Client: How does a binder grip a surface made mostly of loops, where aromatic rings and prolines lie among charged side chains and exposed backbone? That is the problem at this site on a C-type lectin domain-containing protein from Mytilus.

The target sequence is: MHRQLYVPPSCADCYSYATSTYRIIEDTVDWKTARNSCYNFGGKLVELETKEENEFIKDTLTYRNADATYYLGGYMFNANDGIRWITTPSQAMTFTDWAAGEPNNPITELCLGSYGPFKYQWIDLPCNWLKSYICEFQE

The starting nanobody is: EVQLVESGGGLVQTGGSLRLSCTASGSSISNYDMGWYRQVPGTQYELVAGILISGRTAYEDSVKGRFTISRDNAKNTLYLQMNSLKPEDTGMYYCAGADPEYDDRSWGQGTQVTVSS

Here is the predicted structure of the unmutated complex.
Amino acid sequence: MHRQLYVPPSCADCYSYATSTYRIIEDTVDWKTARNSCYNFGGKLVELETKEENEFIKDTLTYRNADATYYLGGYMFNANDGIRWITTPSQAMTFTDWAAGEPNNPITELCLGSYGPFKYQWIDLPCNWLKSYICEFQE
Amino acid sequence: EVQLVESGGGLVQTGGSLRLSCTASGSSISNYDMGWYRQVPGTQYELVAGILISGRTAYEDSVKGRFTISRDNAKNTLYLQMNSLKPEDTGMYYCAGADPEYDDRSWGQGTQVTVSS
């Protein structure tokens, strides 16, 4: 097995925290396209597994003042299990940051987003809506 | 497009109450995630209270238990009941509606709230 040395892209829209680099992409696409774009860059849609990581992202988005919705790496694989991180779909999330009353859409919201109007807390939303997104690159 | 007009601001003493209103026209407020935002001098705008299309509510920590957001779809009006007011609640308060599908937001003109000690 060859292992490529993985270097995140250098860019003005990239931000580093701990061992990860995050790229904020303001172009709007559906969730599947965002996921594939992050994979094509050599990363993944962001997974916010700790309060500290989540606060860093929310602070970064607040600084950018874009007031948009950003797709994250969360997806509903099974309606009974709710949204899971795409890299650990068999595990329930231990940390969450749902906007009050989220997840709230009974049958059409399948993807996870960070919602600018509600301080970048999390909402579930239809995966075919066109949104900005965040890629994560591990060092 | 929704158009929003705030009213109900004013001068009130510490411990007092105010009720803000935001009357909408051009569209029903039931189509939007609605919110009250405030700006104090030298700060960014911050969400004070929000009510989602579903009717679920969210509050900034510093106002929980003191402020209540509500809406009356028949009057096309959003409300913010502000109780136990403190000087740090002073600021310009804005009503806004967000369409979650299109990341589109409409803002009112603002109403000033001033809380004297």

Consultant: Rings generally suit nonpolar neighbours, while charges and backbone groups need polar partners to replace the water they lose. Every structure and every change in binding we discuss is computed, not measured. Numbering runs sequentially along each chain, with no antibody scheme. Replacements are always in the binder, and each variant is built on and compared with the best design so far, the template.

Client: Take Ile51 to Val in CDR2 and Ala98 to Val in CDR3. Ile51 grazes target Phe118, and Ala98 rests against target Pro117. Is binding lower or higher afterwards?

Consultant: Higher, by prediction, and both replacements enter the template. Val51 still grazes Phe118, while Val98 reaches target Tyr115 as well as Pro117. Binder Arg56 gains a salt bridge to target Asp124, and binder Pro100 leaves Tyr115. Fuller packing or the new bridge may help, but neither replacement can be credited alone.

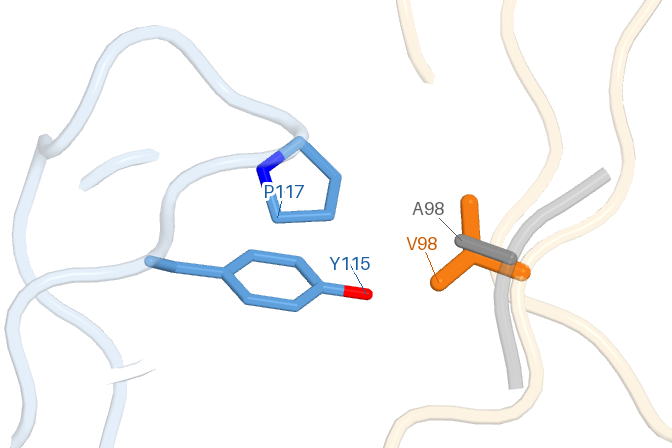
Ala98 to Val beside target Tyr115 and Pro117, with the old side chain gray, the new one orange and target residues blue. Only one of the repeated predictions is pictured each time, with dashes for its possible hydrogen bonds; the text goes by what most predictions agree on, which may be fewer bonds.

Client: Binder Asp33 in CDR1 lies against target Tyr115 and hydrogen-bonds to it, while Gly50 in CDR2 brushes target Phe118. What happens with Asp33 to Leu and Gly50 to Tyr?

Consultant: Binding probably deteriorates sharply. No reliable bound arrangement emerges, so the new contacts are unknown. Leucine cannot supply that hydrogen bond, and tyrosine may not fit where glycine sits.

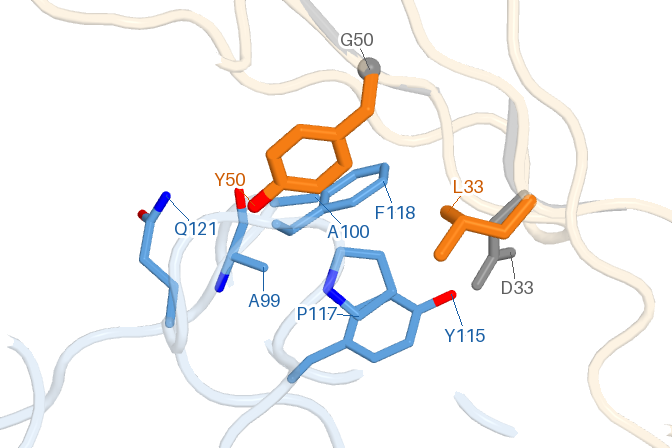
Asp33 to Leu and Gly50 to Tyr, overlaid on the template's pose near target Tyr115, Pro117 and Phe118.

Client: Predict the effect on complex formation of Val51 to Tyr and Thr57 to Val. These CDR2 residues only skim the target, the first at Phe118 and the second at Ala99 and Ala100.

Consultant: It is predicted to be disfavoured. Tyr51 makes no lasting contact, and Val57 skims target Ala100. Binder Pro100 returns to target Tyr115, but binder Arg56 loses its bridge to target Asp124, which may be part of the cost.

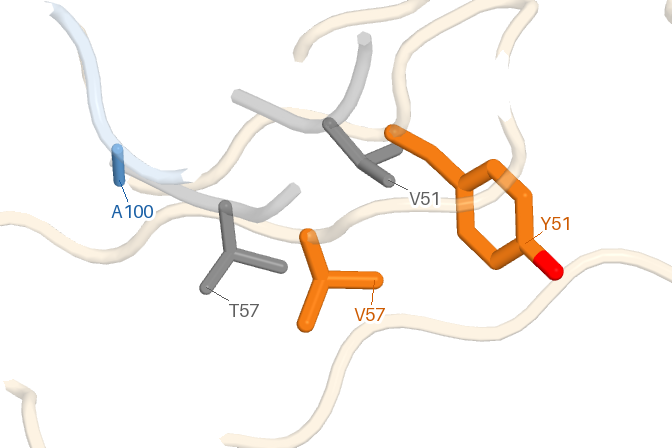
Val51 to Tyr and Thr57 to Val, with target Ala100.

Client: Is Asp33 to Leu with Val51 to Ser an upgrade? The old residues provide the hydrogen bond and packing at target Tyr115 and a faint touch on target Phe118.

Consultant: No, it is a large predicted downgrade, with no dependable placement of the binder. Both variants carrying Leu33 fare badly, which suggests the aspartate matters, although each has a second replacement.

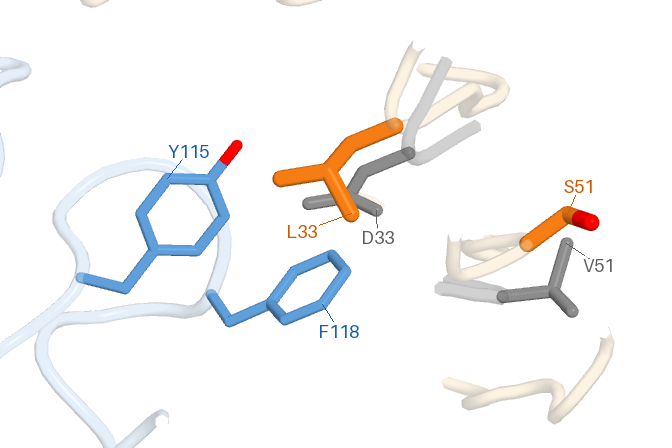
Asp33 to Leu and Val51 to Ser, with target Tyr115 and Phe118.

Client: Binder Arg56 in CDR2 lies along target Ala100, Glu102 and Pro103 and bridges to Asp124, while binder Thr57 skims target Ala99 and Ala100. Is binding lower or higher after Arg56 to Asn and Thr57 to Asp?

Consultant: Lower, as modelled. Asn56 hydrogen-bonds to the backbone of target Gly101, and Asp57 grazes target Ala100. Binder Leu52, Ser54 and Pro100 gain contacts with target Glu102, Asn104 and Tyr115, respectively. These apparently cannot repay losing the bridge and adding negative charge near an acidic patch.

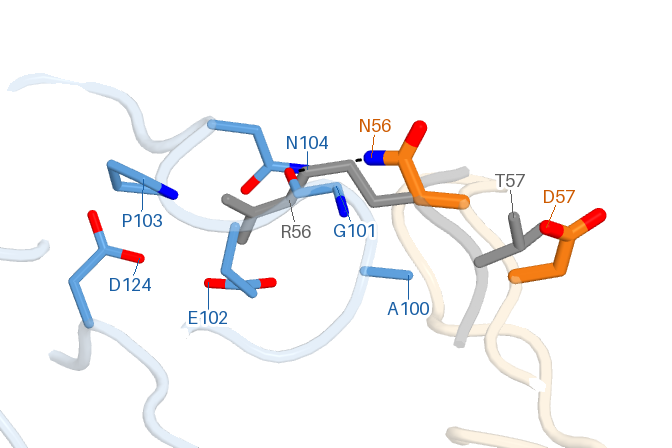
Arg56 to Asn and Thr57 to Asp, with target Ala100 through Asn104 and Asp124.

Client: What happens if those same residues, the bridging arginine and the lightly touching threonine, change by Arg56 to Lys and Thr57 to Val?

Consultant: Binding probably deteriorates. Lys56 keeps the bridge to target Asp124 and lies along target Gly101 through Pro103, while Val57 stays marginal. Arginine's broad, flat guanidinium group may fit better than lysine's amine, but Val57, present in an earlier losing variant, could also be responsible.

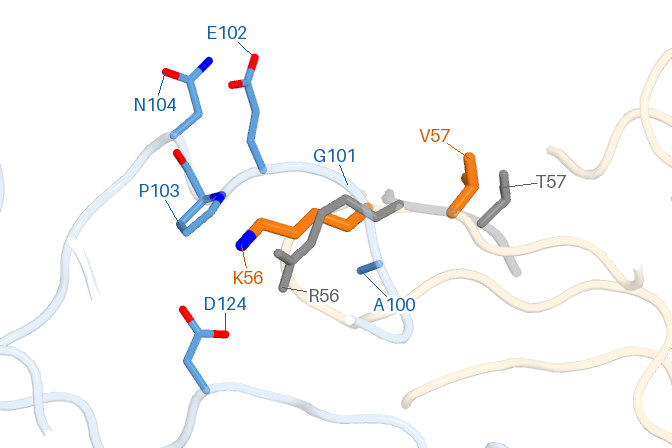
Arg56 to Lys and Thr57 to Val, with target Ala100 through Asn104 and Asp124.

Client: In CDR3, Asp103 touches target Ala68, hydrogen-bonds to target Thr69's backbone and side chain, and pairs with target Lys131. Binder Arg105 pairs with target Asp67 and leans on Pro117. What is predicted for Asp103 to Ser and Arg105 to Tyr?

Consultant: Complex formation is predicted to be strongly disfavoured, and the binder has no credible position. Neither new residue can form a salt bridge, and serine is probably too short to maintain the aspartate's network.

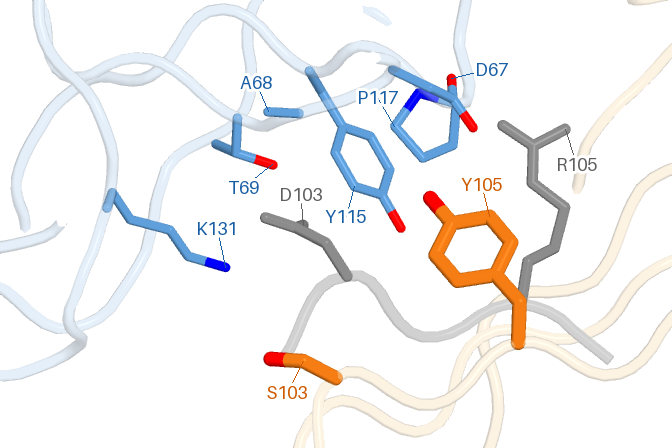
Asp103 to Ser and Arg105 to Tyr, overlaid on the template's pose near target Asp67, Thr69, Pro117 and Lys131.

Client: Binder Val98 contacts target Tyr115 and Pro117. Pro100, also in CDR3, rests on target Trp129, with its backbone hydrogen-bonded to target Lys131. Is Val98 to Ile with Pro100 to Thr an upgrade?

Consultant: No, it is a computed downgrade. Ile98 retains only Pro117. Thr100 keeps proline's contacts and adds packing and a hydrogen bond to Tyr115. The contacts hardly explain the decline, though losing proline's rigidity might.

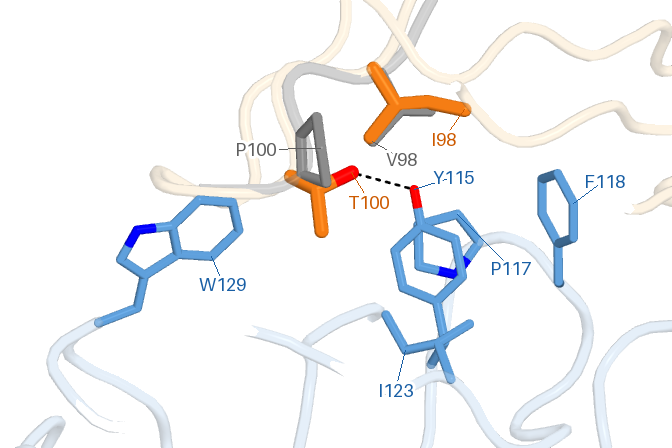
Val98 to Ile and Pro100 to Thr, with target Tyr115, Pro117 and Trp129.

Client: Glu101 in CDR3 lies against target Trp129 and bonds through its backbone to target Lys131. Binder Asp103 holds target Thr69 and Lys131. Is binding lower or higher after Glu101 to Ile and Asp103 to His?

Consultant: It is expected to be much lower, and the modelled complex is too uncertain to read. Removing both carboxylates near a target lysine plausibly costs electrostatic attraction along with the aspartate's hydrogen bonds.

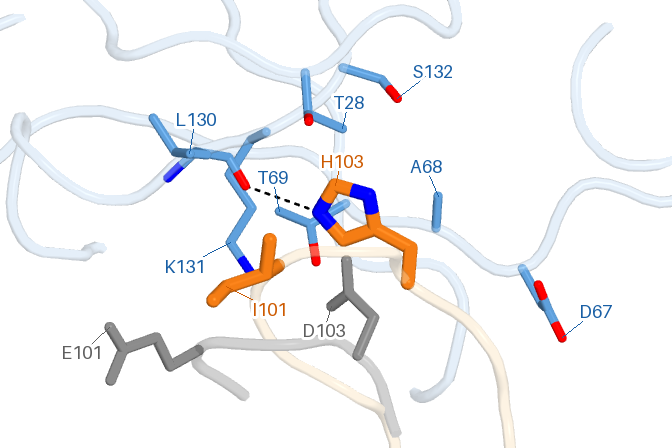
Glu101 to Ile and Asp103 to His, with target Asp67 through Thr69 and Leu130 through Ser132.

Client: What happens with Arg56 to Val and Thr57 to Phe, replacing the partner of target Asp124 and its neighbour that skims target Ala99 and Ala100?

Consultant: Binding probably deteriorates greatly. Val56 touches target Ala100 and Gly101, and Phe57 only grazes Ala100. Binder Gln44 meets target Asn65 and binder Glu60 pairs with target Lys119, but the Asp124 bridge is gone. The added hydrophobic bulk seems to find little to cover.

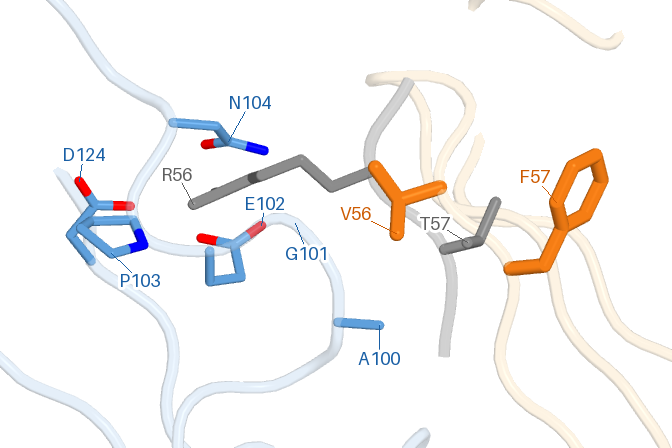
Arg56 to Val and Thr57 to Phe, with target Ala100 through Asn104 and Asp124.

Client: Predict the outcome of Thr57 to Met and Val98 to Gln. The threonine brushes target Ala99 and Ala100, and the valine sits against target Tyr115 and Pro117.

Consultant: Complex formation is predicted to be disfavoured. Met57 remains peripheral and Gln98 keeps both of valine's partners, so the contacts give no clear explanation. A polar amide may pay a price for shedding water beside those rings.

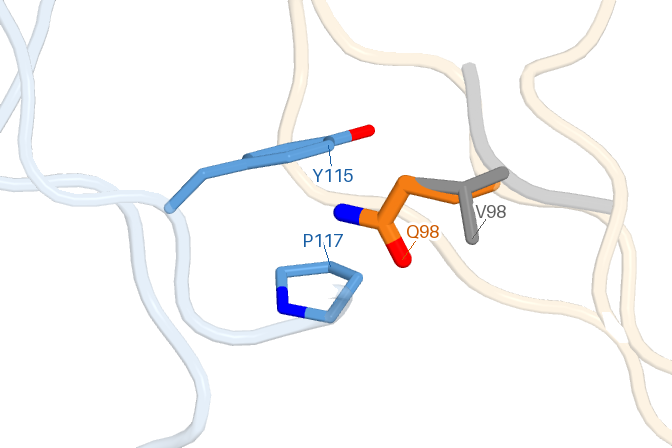
Val98 to Gln, with target Tyr115 and Pro117.

Client: Is Gly50 to Pro with Glu101 to Gly an upgrade? Gly50 brushes target Phe118, and Glu101 engages target Trp129 and Lys131.

Consultant: No, it is a steep predicted downgrade, without a trustworthy complex. Proline may distort the start of CDR2, while glycine removes the side chain beside Trp129 and may loosen CDR3.

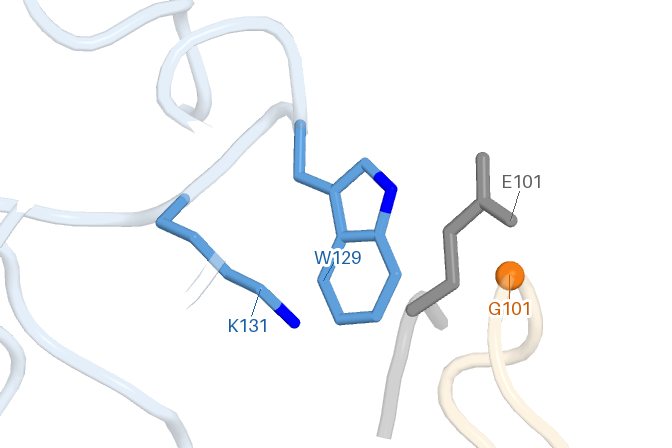
Glu101 to Gly, overlaid on the template's pose beside target Trp129 and Lys131.

Client: Is binding lower or higher after Gly50 to Ala, next to target Phe118, and Arg56 to Ser, at the bridge to target Asp124?

Consultant: Far lower, by prediction, with the binder's placement unresolved. Serine lacks arginine's reach and charge. Even a methyl group might crowd position 50, but this pair cannot establish that.

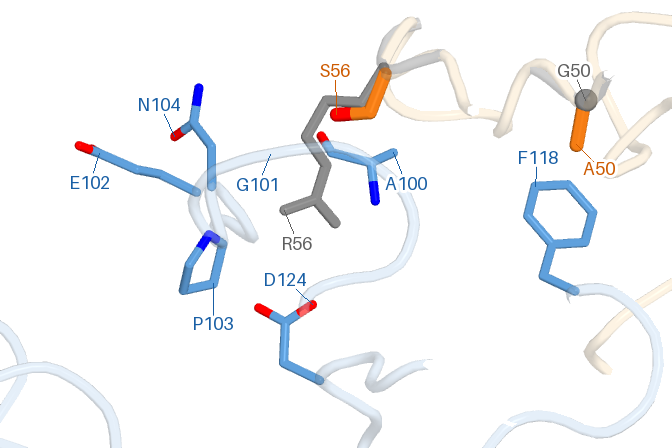
Gly50 to Ala and Arg56 to Ser, overlaid on the template's pose near target Ala100 through Asn104, Phe118 and Asp124.

Client: Starting from those same contacts, what happens when the binder carries Gly50 to Phe and Arg56 to Thr?

Consultant: Binding probably falls a long way, and again no convincing arrangement appears. A ring wedged into glycine's space could compound the loss of the salt bridge.

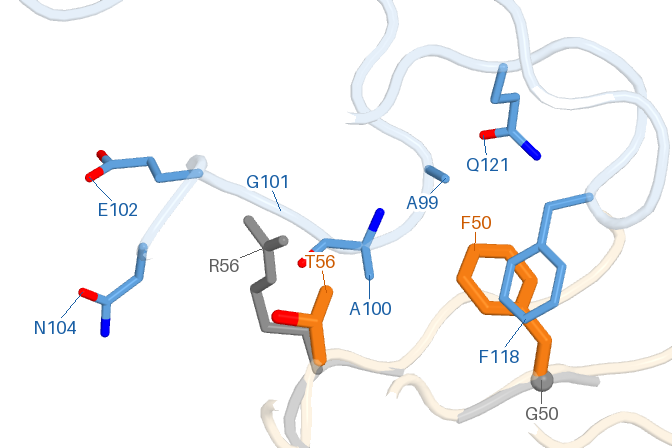
Gly50 to Phe and Arg56 to Thr, overlaid on the template's pose near target Ala99 through Glu102, Phe118 and Gln121.

Client: Predict the result of Arg56 to Tyr and Tyr102 to Leu. Arg56 spans the target loop to reach Asp124, whereas Tyr102 in CDR3 scarcely meets target Lys131.

Consultant: Complex formation is predicted to be heavily disfavoured. Tyr56 lies against target Ala100, Gly101 and Asn104, and Leu102 has no persistent partner. Binder Leu52 and Ser54 pick up target Glu102 and Asn104. Aromatic packing appears a poor substitute for the charge pair, though losing Tyr102 may also matter.

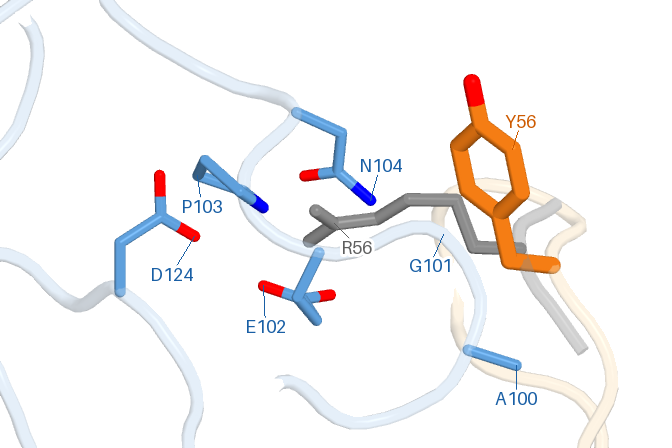
Arg56 to Tyr, with target Ala100 through Asn104 and Asp124.

Client: Is Gly50 to Lys with Glu101 to Arg an upgrade, given that the glycine borders target Phe118 and the glutamate contacts target Trp129 and Lys131?

Consultant: No, it is a major downgrade in predicted binding, leaving no reliable contacts to inspect. Lysine may be too large for position 50, and Arg101 may repel Lys131.

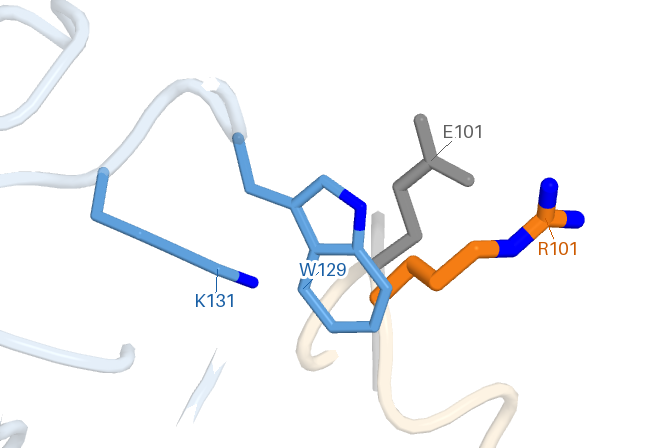
Glu101 to Arg, overlaid on the template's pose beside target Trp129 and Lys131.

Client: Is binding lower or higher after Arg56 to Ala and Pro100 to Ser? The arginine bridges to target Asp124, and the proline contacts target Trp129 and Lys131.

Consultant: Lower, as computed. Ala56 touches only target Gly101. Ser100 keeps the backbone bond to Lys131 but trades Trp129 for target Tyr115. Binder Leu52 and Ser54 again gain target Glu102 and Asn104, seemingly too little to offset the missing bridge and proline ring.

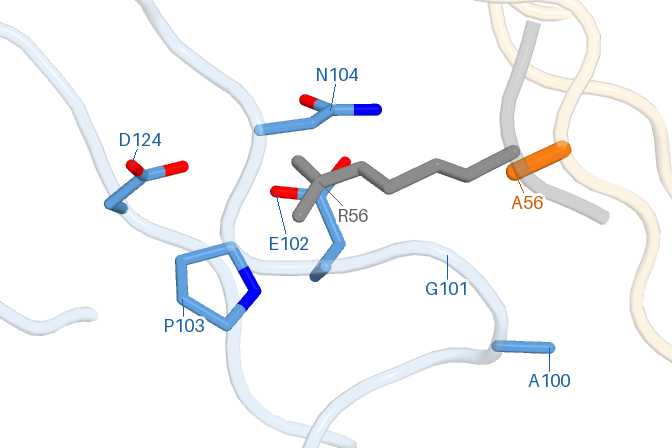
Arg56 to Ala, with target Ala100 through Asn104 and Asp124.

Client: Ser54 in CDR2 has no stable target contact, while binder Arg105 pairs with target Asp67 and leans on Pro117. What happens with Ser54 to Asp and Arg105 to Tyr?

Consultant: Binding probably improves, and both replacements join the template. Asp54 also lacks a stable partner, and Tyr105 lies against Asp67 and Pro117 without the salt bridge. Binder Leu52 gains target Ile123, binder Arg56 bonds to the backbone of target Gly101, and binder Val98 leaves target Tyr115.

An aromatic ring often suits proline, though Asp54 could contribute indirectly. Since Tyr105 is tolerated here, its earlier poor showing probably owes more to the accompanying Asp103 to Ser.

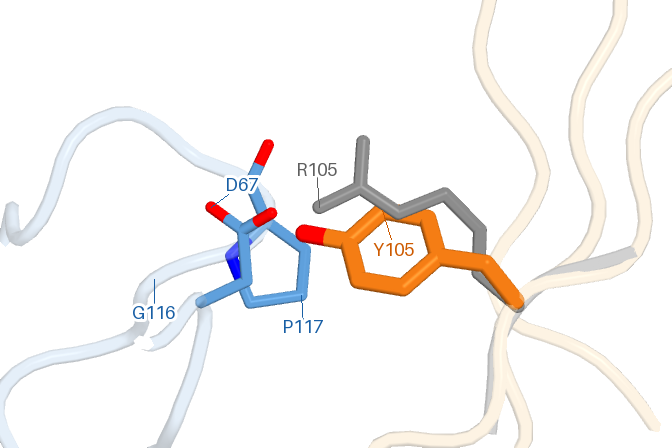
Arg105 to Tyr, with target Asp67, Gly116 and Pro117.

Client: Which design comes out best overall?

Consultant: The one carrying Ile51 to Val, Ser54 to Asp, Ala98 to Val and Arg105 to Tyr. It is predicted to bind far better than the start, and its interface is modelled with confidence.

Its sequence is: EVQLVESGGGLVQTGGSLRLSCTASGSSISNYDMGWYRQVPGTQYELVAGVLIDGRTAYEDSVKGRFTISRDNAKNTLYLQMNSLKPEDTGMYYCAGVDPEYDDYSWGQGTQVTVSS

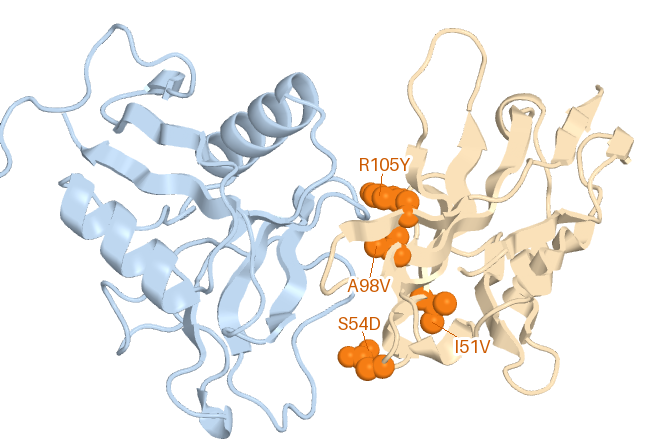
The whole final complex, with the target pale blue, the binder pale orange and side chains that differ from the start as orange spheres.

Client: So what does this target want from a binder?

Consultant: The predictions favour polar anchors around nonpolar packing. The anchors are binder Asp33 at target Tyr115, binder Asp103 at target Thr69 and Lys131, and binder Arg56, long and positive, reaching target Asp124 and the backbone of Gly101 and Glu102.

For packing, binder Leu47, Leu52 and Ala58 surround target Phe118. Target Pro117 takes a compact nonpolar side chain at binder position 98, an aromatic one at 105, and a hydrogen bond to its backbone from binder Tyr37. Binder Pro100 and Glu101 cover target Trp129 while their backbones hold target Lys131.

The predictions argue against replacing the anchors, enlarging binder Gly50, or giving up binder Pro100 or Glu101, and no variant altering the peripheral binder Thr57 comes out ahead. Because every variant combines replacements, each preference for a single position remains an inference.